Reshaping a minibinder against Sphingomonas homogentisate 1,2-dioxygenase

An arginine followed by a run of prolines, glycines and polar residues is the landmark of this site on homogentisate 1,2-dioxygenase from Sphingomonas (the sequence may be just one domain). The binder is a helical miniprotein of 75 residues. All structures and outcomes here are model predictions, and experiments could show something different.

Target sequence: MPAIILIPLLFLAASPQAMPAMDHVPVACPAKAVPLPAGLEGWIRKRPSRAGATVKAATTLPLGTSVTATLLPTLALTYAVRPGKPGTPANSGGMFVFNVPDYGRYRVALGASAWIDVLSGKSPATSVAHSHGPDCTGIRKMVDFDLKPGRYLLQLAGNTAPTLSLMIVRVPSD

Starting binder: MTQEDEEEAKEMEEEMRKFVRSLGFTEEQEEILAQELRKLLAKGRAKKRATGENGNEEVWYDFFVFLKKYMKALQ

Here is the predicted structure of the unmutated complex.
Amino acid sequence: MPAIILIPLLFLAASPQAMPAMDHVPVACPAKAVPLPAGLEGWIRKRPSRAGATVKAATTLPLGTSVTATLLPTLALTYAVRPGKPGTPANSGGMFVFNVPDYGRYRVALGASAWIDVLSGKSPATSVAHSHGPDCTGIRKMVDFDLKPGRYLLQLAGNTAPTLSLMIVRVPSD
Amino acid sequence: MTQEDEEEAKEMEEEMRKFVRSLGFTEEQEEILAQELRKLLAKGRAKKRATGENGNEEVWYDFFVFLKKYMKALQ
């Protein structure tokens, strides 16, 4: 009696390439020279800076200095005041301090939509404006505060990546 | 409590149990931590009913504050 071996007939080895939608995607951002908001002209010149896990460990961020902030896992953080959106265990955050020399409007610009608190001691400053930032700049969130002279804590929470582009400036008048 | 709230709470507890087992906690310690999470979830649901805002991130943060204290107490 001959042995009959049945081989499975499934040979679909096709790898259909899933093409994007057939309509044109809008043209991607220009290679360079996208106008930056006033005061943020230094945005692209980033320096590394490590966020602090506590108020005492918070790194001083000079105004006008654009940084790539190295953040910490949510579990490692002890905020001065619990952020409104503290983040999940998979998120990152951290703290910086900055000094405000003159009464004025100050802008916190981020490369992502992380949660922002600006605190004087444990008192939250109220934001006066917010926006997503201009297209093609890499700025994804801008929040403005009217601040009197003093030392402030910046709390960052709920960032999905371990790093975050960050800059704080005084908004030019006029 | 809505069906979505019950499913979400169950998922959060399951996620917490997996996490604390990865840290080497015993089954008895895991249950102590689960009881705290359930208390925090109940508080978060009451706040959601009052304000409409999802409070899960606050629940996680408060749970981690408790966990850090619990681990320190075991040393």

The site runs from helical T74 and L75 into a loop stretching from L77 to P89, with the arginine at position 82. The starting binder has no reliable predicted placement on the target. Each mutant is made from, and compared with, the best binder so far, which I call the working design.

1. L to F at position 37 behaves as an improved binder in the prediction. The binder now settles into a definite pose, yet F37, in its second helix, makes no lasting contact with the target. The larger ring may firm up the binder's own core, though the contacts cannot show that. F37 is carried forward.

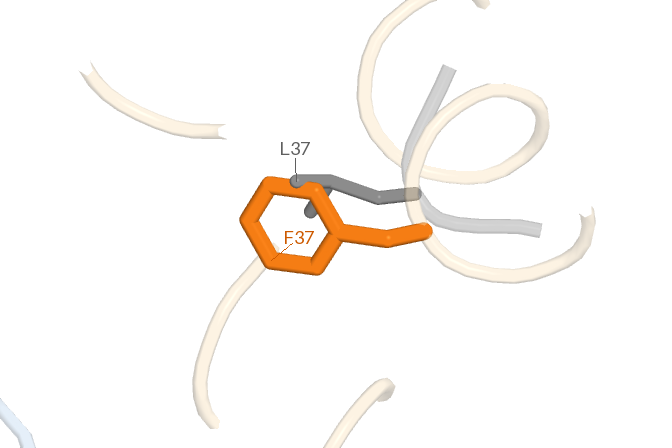
L to F at position 37, with no target residue near enough to draw; these close-ups show old side chains in gray, new ones in orange and target residues in blue. Dashes in these pictures mark polar contacts in a single prediction; the description keeps to bonds found in a majority of the models.

2. The mutant with F to N at position 64, set against the working design, is a weaker predicted binder. F64, in the binder's third helix, lies against the target's T74, L75 and P89, and with asparagine the model cannot place the binder reliably. That patch is largely nonpolar, so a small amide probably covers it poorly and is costly to bury. F64 stays.

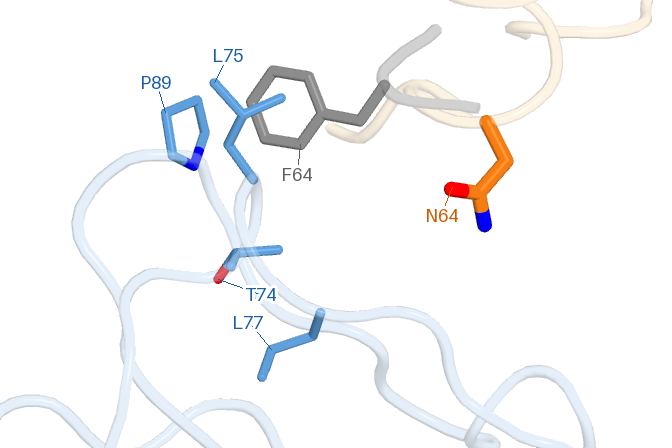
F to N at position 64, overlaid on the earlier pose, with target T74, L75, L77 and P89.

3. E to V at position 58, together with F to L at position 64, leaves the modelled hold on the target tighter. L64 covers the same T74, L75 and P89 as the ring did, and binder L23 now reaches target L75. V58, also in the third helix, still rests against target R82, although the salt bridges to it from binder E58 and D62 both disappear. Those charge pairs appear dispensable here. Neither substitution can be credited separately, and both are kept.

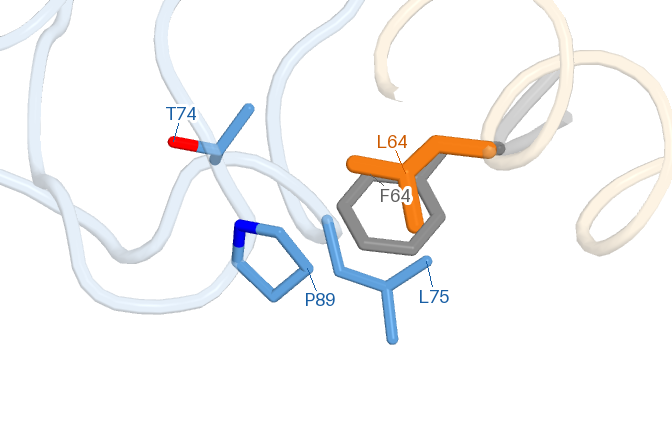
F to L at position 64, with target T74, L75 and P89.

4. F to P at position 19 with W to F at position 60 gives a large loss in predicted affinity. Binder F19, in the first helix, meets target P89, while W60, in the third, covers T88 and P89. The mutant has no dependable pose. Proline could disrupt the helix and phenylalanine offers less surface than tryptophan, so either might be responsible. Both are discarded.

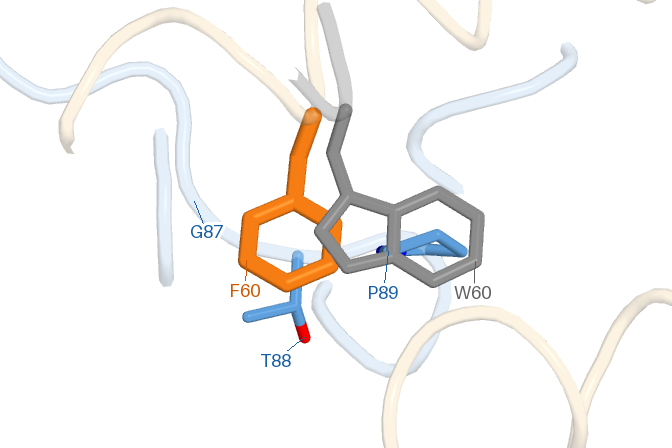
W to F at position 60, with target G87, T88 and P89.

5. Y to W at position 61 is predicted to behave as a compromised binder. Y61, in the third helix, sits against target R82 and P86, and tryptophan extends that reach to Y79 and P83. However, binder E57 loses its packing on P86 and G87 and its hydrogen bond to the G87 backbone. The bigger ring seems to buy its extra contacts at a neighbour's expense, and Y61 remains.

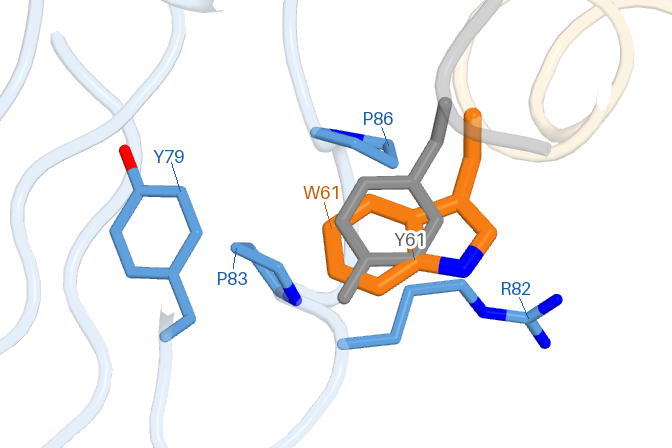
Y to W at position 61, with target Y79, R82, P83 and P86.

6. With K to A at position 18, the mutant is a stronger predicted binder than the working design. Neither residue has a persistent target contact, so the interface offers no explanation. Alanine favors helices and might steady the first helix beside F19. A18 joins the working design.

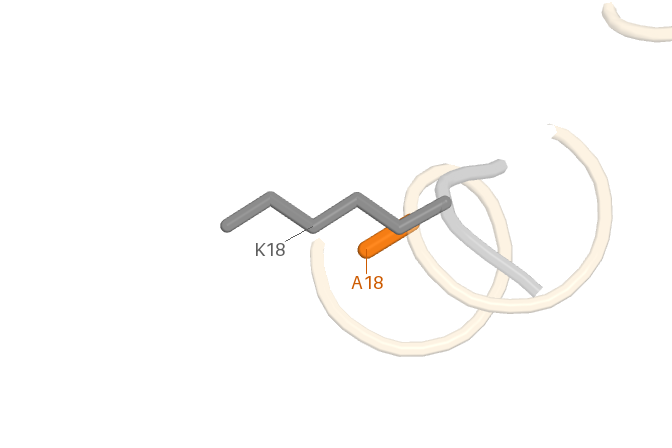
K to A at position 18, with no target residue close enough to show.

7. N to I at position 56 loosens the predicted hold. This third-helix position stays off the target either way, but the contacts nearby shift. Binder V58 picks up target P86, Y61 picks up Y79, and D62 forms a salt bridge with R82, while E57 again loses P86, G87 and the backbone hydrogen bond. As in mutant 5, new contacts apparently fail to make up for that loss. N56 is retained.

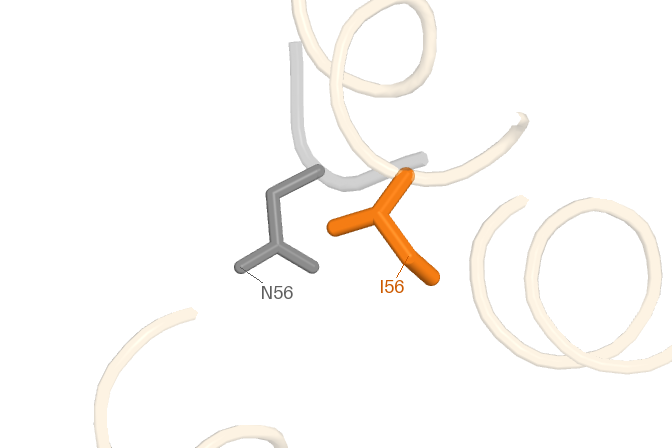
N to I at position 56, with no target residue within drawing range.

8. Combining G to E at position 52 with E to G at position 57 brings a steep drop in computed affinity. Position 52, in a binder loop, has no steady target contact before or after. E57, in the third helix, lies along target K85, P86 and G87 and hydrogen-bonds to the G87 backbone, whereas glycine only grazes P86. Binder Y61 gains P83. Losing the glutamate is the likelier cause, though the pair does not isolate it, and neither is kept.

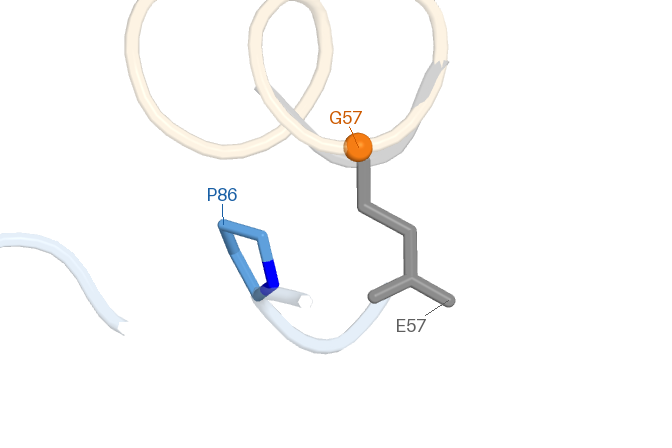
E to G at position 57, with the old binder overlaid on the new pose and target P86 drawn.

9. E to P at position 57 behaves as a severely compromised binder in the model. Proline merely brushes target P86 and gives up K85, G87 and the hydrogen bond, even as binder D62 regains its salt bridge with R82. This substitution comes alone, so it ties the loss to position 57. The glutamate's reach and polar tip probably suit the exposed loop backbone, although proline may also distort the helix. E57 stays.

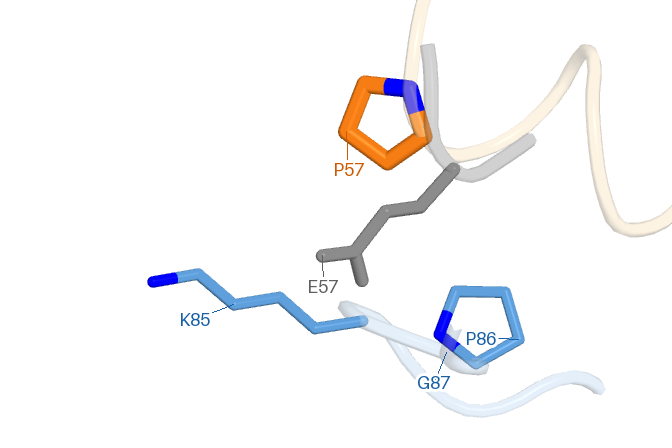
E to P at position 57, with target K85, P86 and G87.

10. Set against the working design, D to S at position 62 is a much weaker predicted binder. D62, in the third helix, has only a glancing contact with target R82, and serine has no steady one. So small a change in contacts does not explain the size of the loss. A negative charge near the arginine may help even without a salt bridge. D62 is kept.

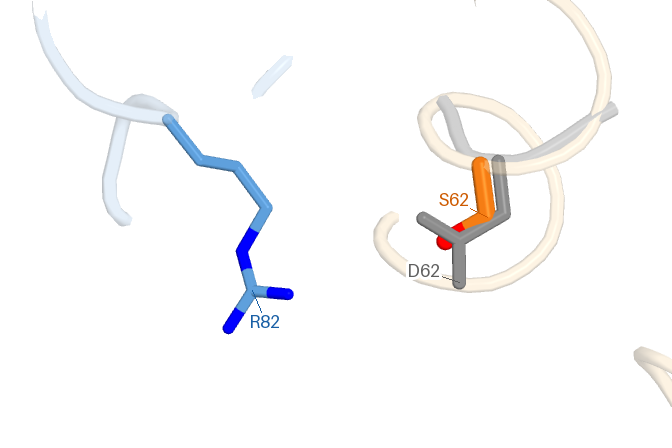
D to S at position 62, with target R82.

11. W to Q at position 60 leaves the expected hold far looser. The tryptophan's packing on target T88 and P89 goes, and the binder no longer finds a reliable pose. A broad aromatic face fits well against a proline ring, and a flexible polar side chain is presumably a poor replacement. This mutant shows that W60 matters by itself, and it stays.

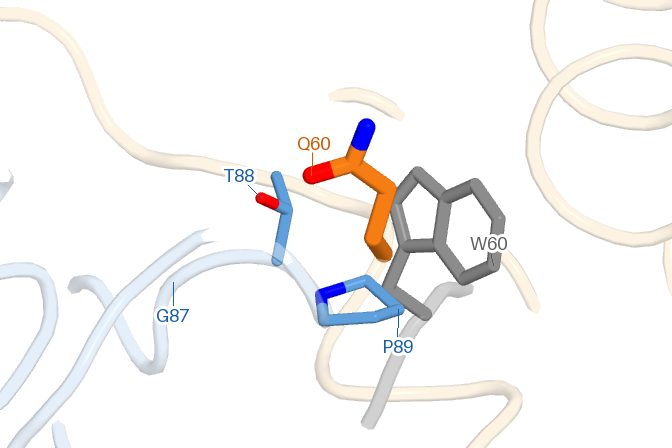
W to Q at position 60, superimposed on the earlier pose, with target G87, T88 and P89.

12. F to T at position 19 plus W to T at position 60 produces a large predicted loss of affinity. Both aromatic rings around target P89 give way to short side chains with modest helix preference, and the placement becomes uncertain. Given mutant 11, losing W60 could be enough, so this says little about F19. Both are dropped.

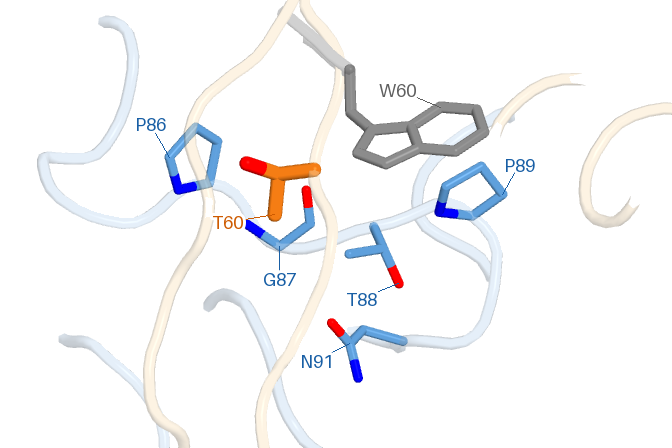
W to T at position 60, laid over the earlier pose, with target P86, G87, T88, P89 and N91.

13. Y to W at position 61 with L to I at position 64 is modelled as a badly compromised binder. W61 again touches target Y79, R82, P83 and P86, while I64 keeps P89 but loses T74 and L75. The drop exceeds that of W61 alone on an earlier working design, which suggests that isoleucine adds to the damage. Branching next to the backbone may stop it from reaching across the patch as leucine does. Neither is adopted.

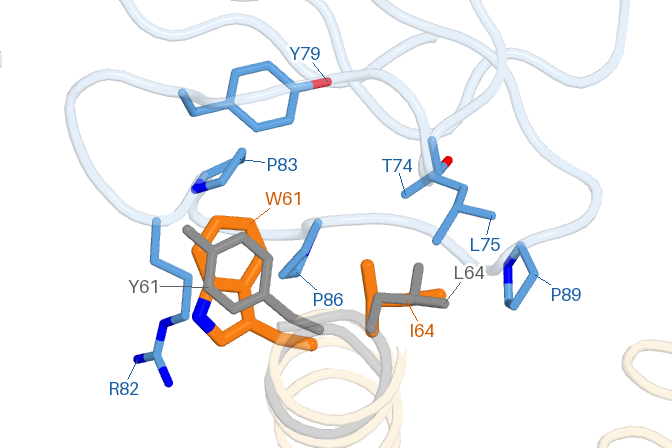
Y to W at position 61 and L to I at position 64, with target T74, L75, Y79, R82, P83, P86 and P89.

14. The mutant carrying E to K at position 57 and Y to F at position 61 is predicted to bind far more weakly than the working design. No trustworthy pose remains. Lysine puts a positive charge beside target K85 and cannot accept a hydrogen bond from the G87 backbone, while phenylalanine removes the hydroxyl from the ring lying on R82 and P86. Their effects cannot be separated, and both are set aside.

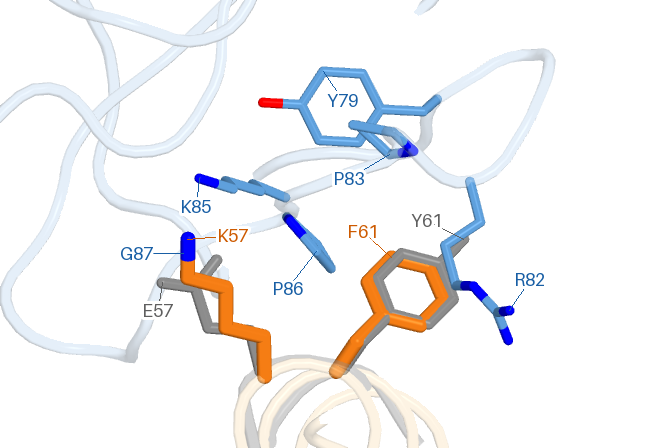
E to K at position 57 and Y to F at position 61, overlaid on the earlier pose, with target Y79, R82, P83, K85, P86 and G87.

15. E to A at position 7 with N to D at position 54 tightens the computed hold. Position 7 is in the first helix and position 54 in the loop before the third, and neither touches the target steadily before or after. The contacts leave the gain unexplained, though helix stability or local charge could contribute. Both are carried forward.

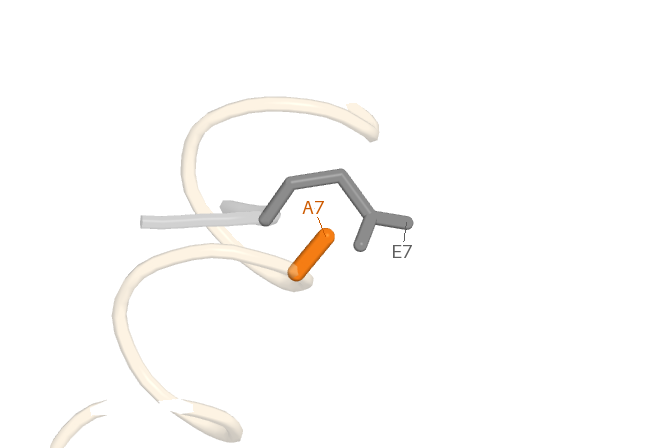
E to A at position 7, with no target residue near enough to appear.

16. F to L at position 19 with D to E at position 62 comes out about level in predicted affinity. Binder F19 by now touches target L75 as well as P89, and leucine keeps only P89. D62 has no steady contact in this working design, whereas the longer glutamate forms a salt bridge with R82. The changes may offset each other, or both may be neutral. The working design is unchanged.

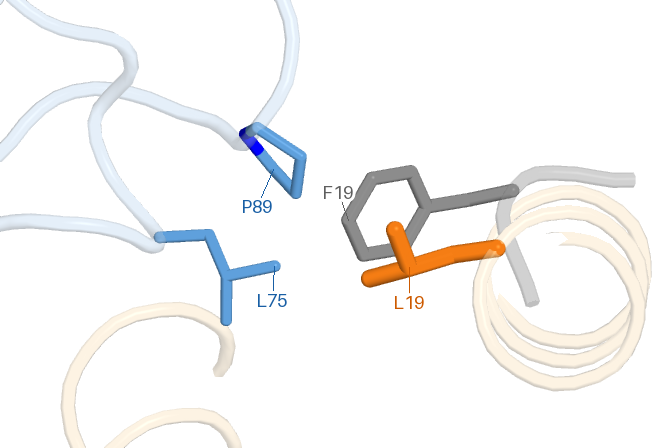
F to L at position 19, with target L75 and P89.

The best design overall is mutant 15, which has a confidently modelled interface and is predicted to bind far better than the start. It carries E to A at position 7, K to A at 18, L to F at 37, N to D at 54, E to V at 58 and F to L at 64.

Final binder: MTQEDEAEAKEMEEEMRAFVRSLGFTEEQEEILAQEFRKLLAKGRAKKRATGEDGNEVVWYDFLVFLKKYMKALQ

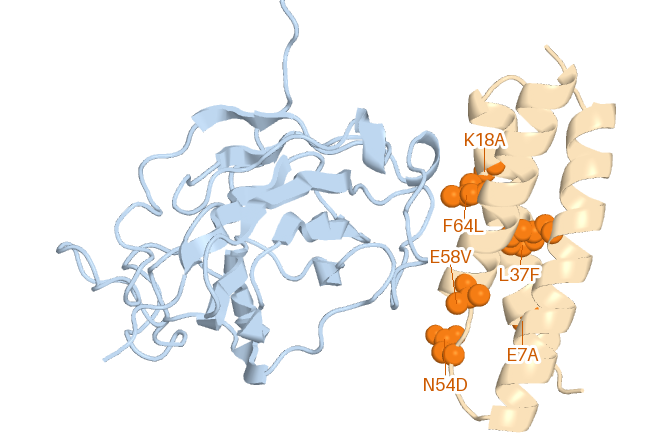
The final complex, with the target in pale blue, the binder in pale orange and side chains that differ from the start as orange spheres.

For this target, the predictions favor a nonpolar cover over T74, L75 and P89, supplied mainly by the binder's third helix. Position 64 wants a hydrophobic side chain that spans the patch, such as leucine, and W60 provides a broad ring against T88 and P89. Binder F19, L23, L67 and K68 surround target L75, and K68 also hydrogen-bonds to the L77 backbone, though none of these is tested alone. Along the target loop, the models favor glutamate at 57 for the G87 backbone, tyrosine at 61 against R82 and P86, valine at 58 as tested alongside L64, and an acidic residue at 62. Substitutions away from the interface can also help, probably by supporting the fold.

The predictions argue against polar replacements at 60 or 64, proline at 57, serine at 62, tryptophan at 61 and probably isoleucine at 64. Above all, avoid trading E57's grip on the loop for extra packing or a salt bridge to R82.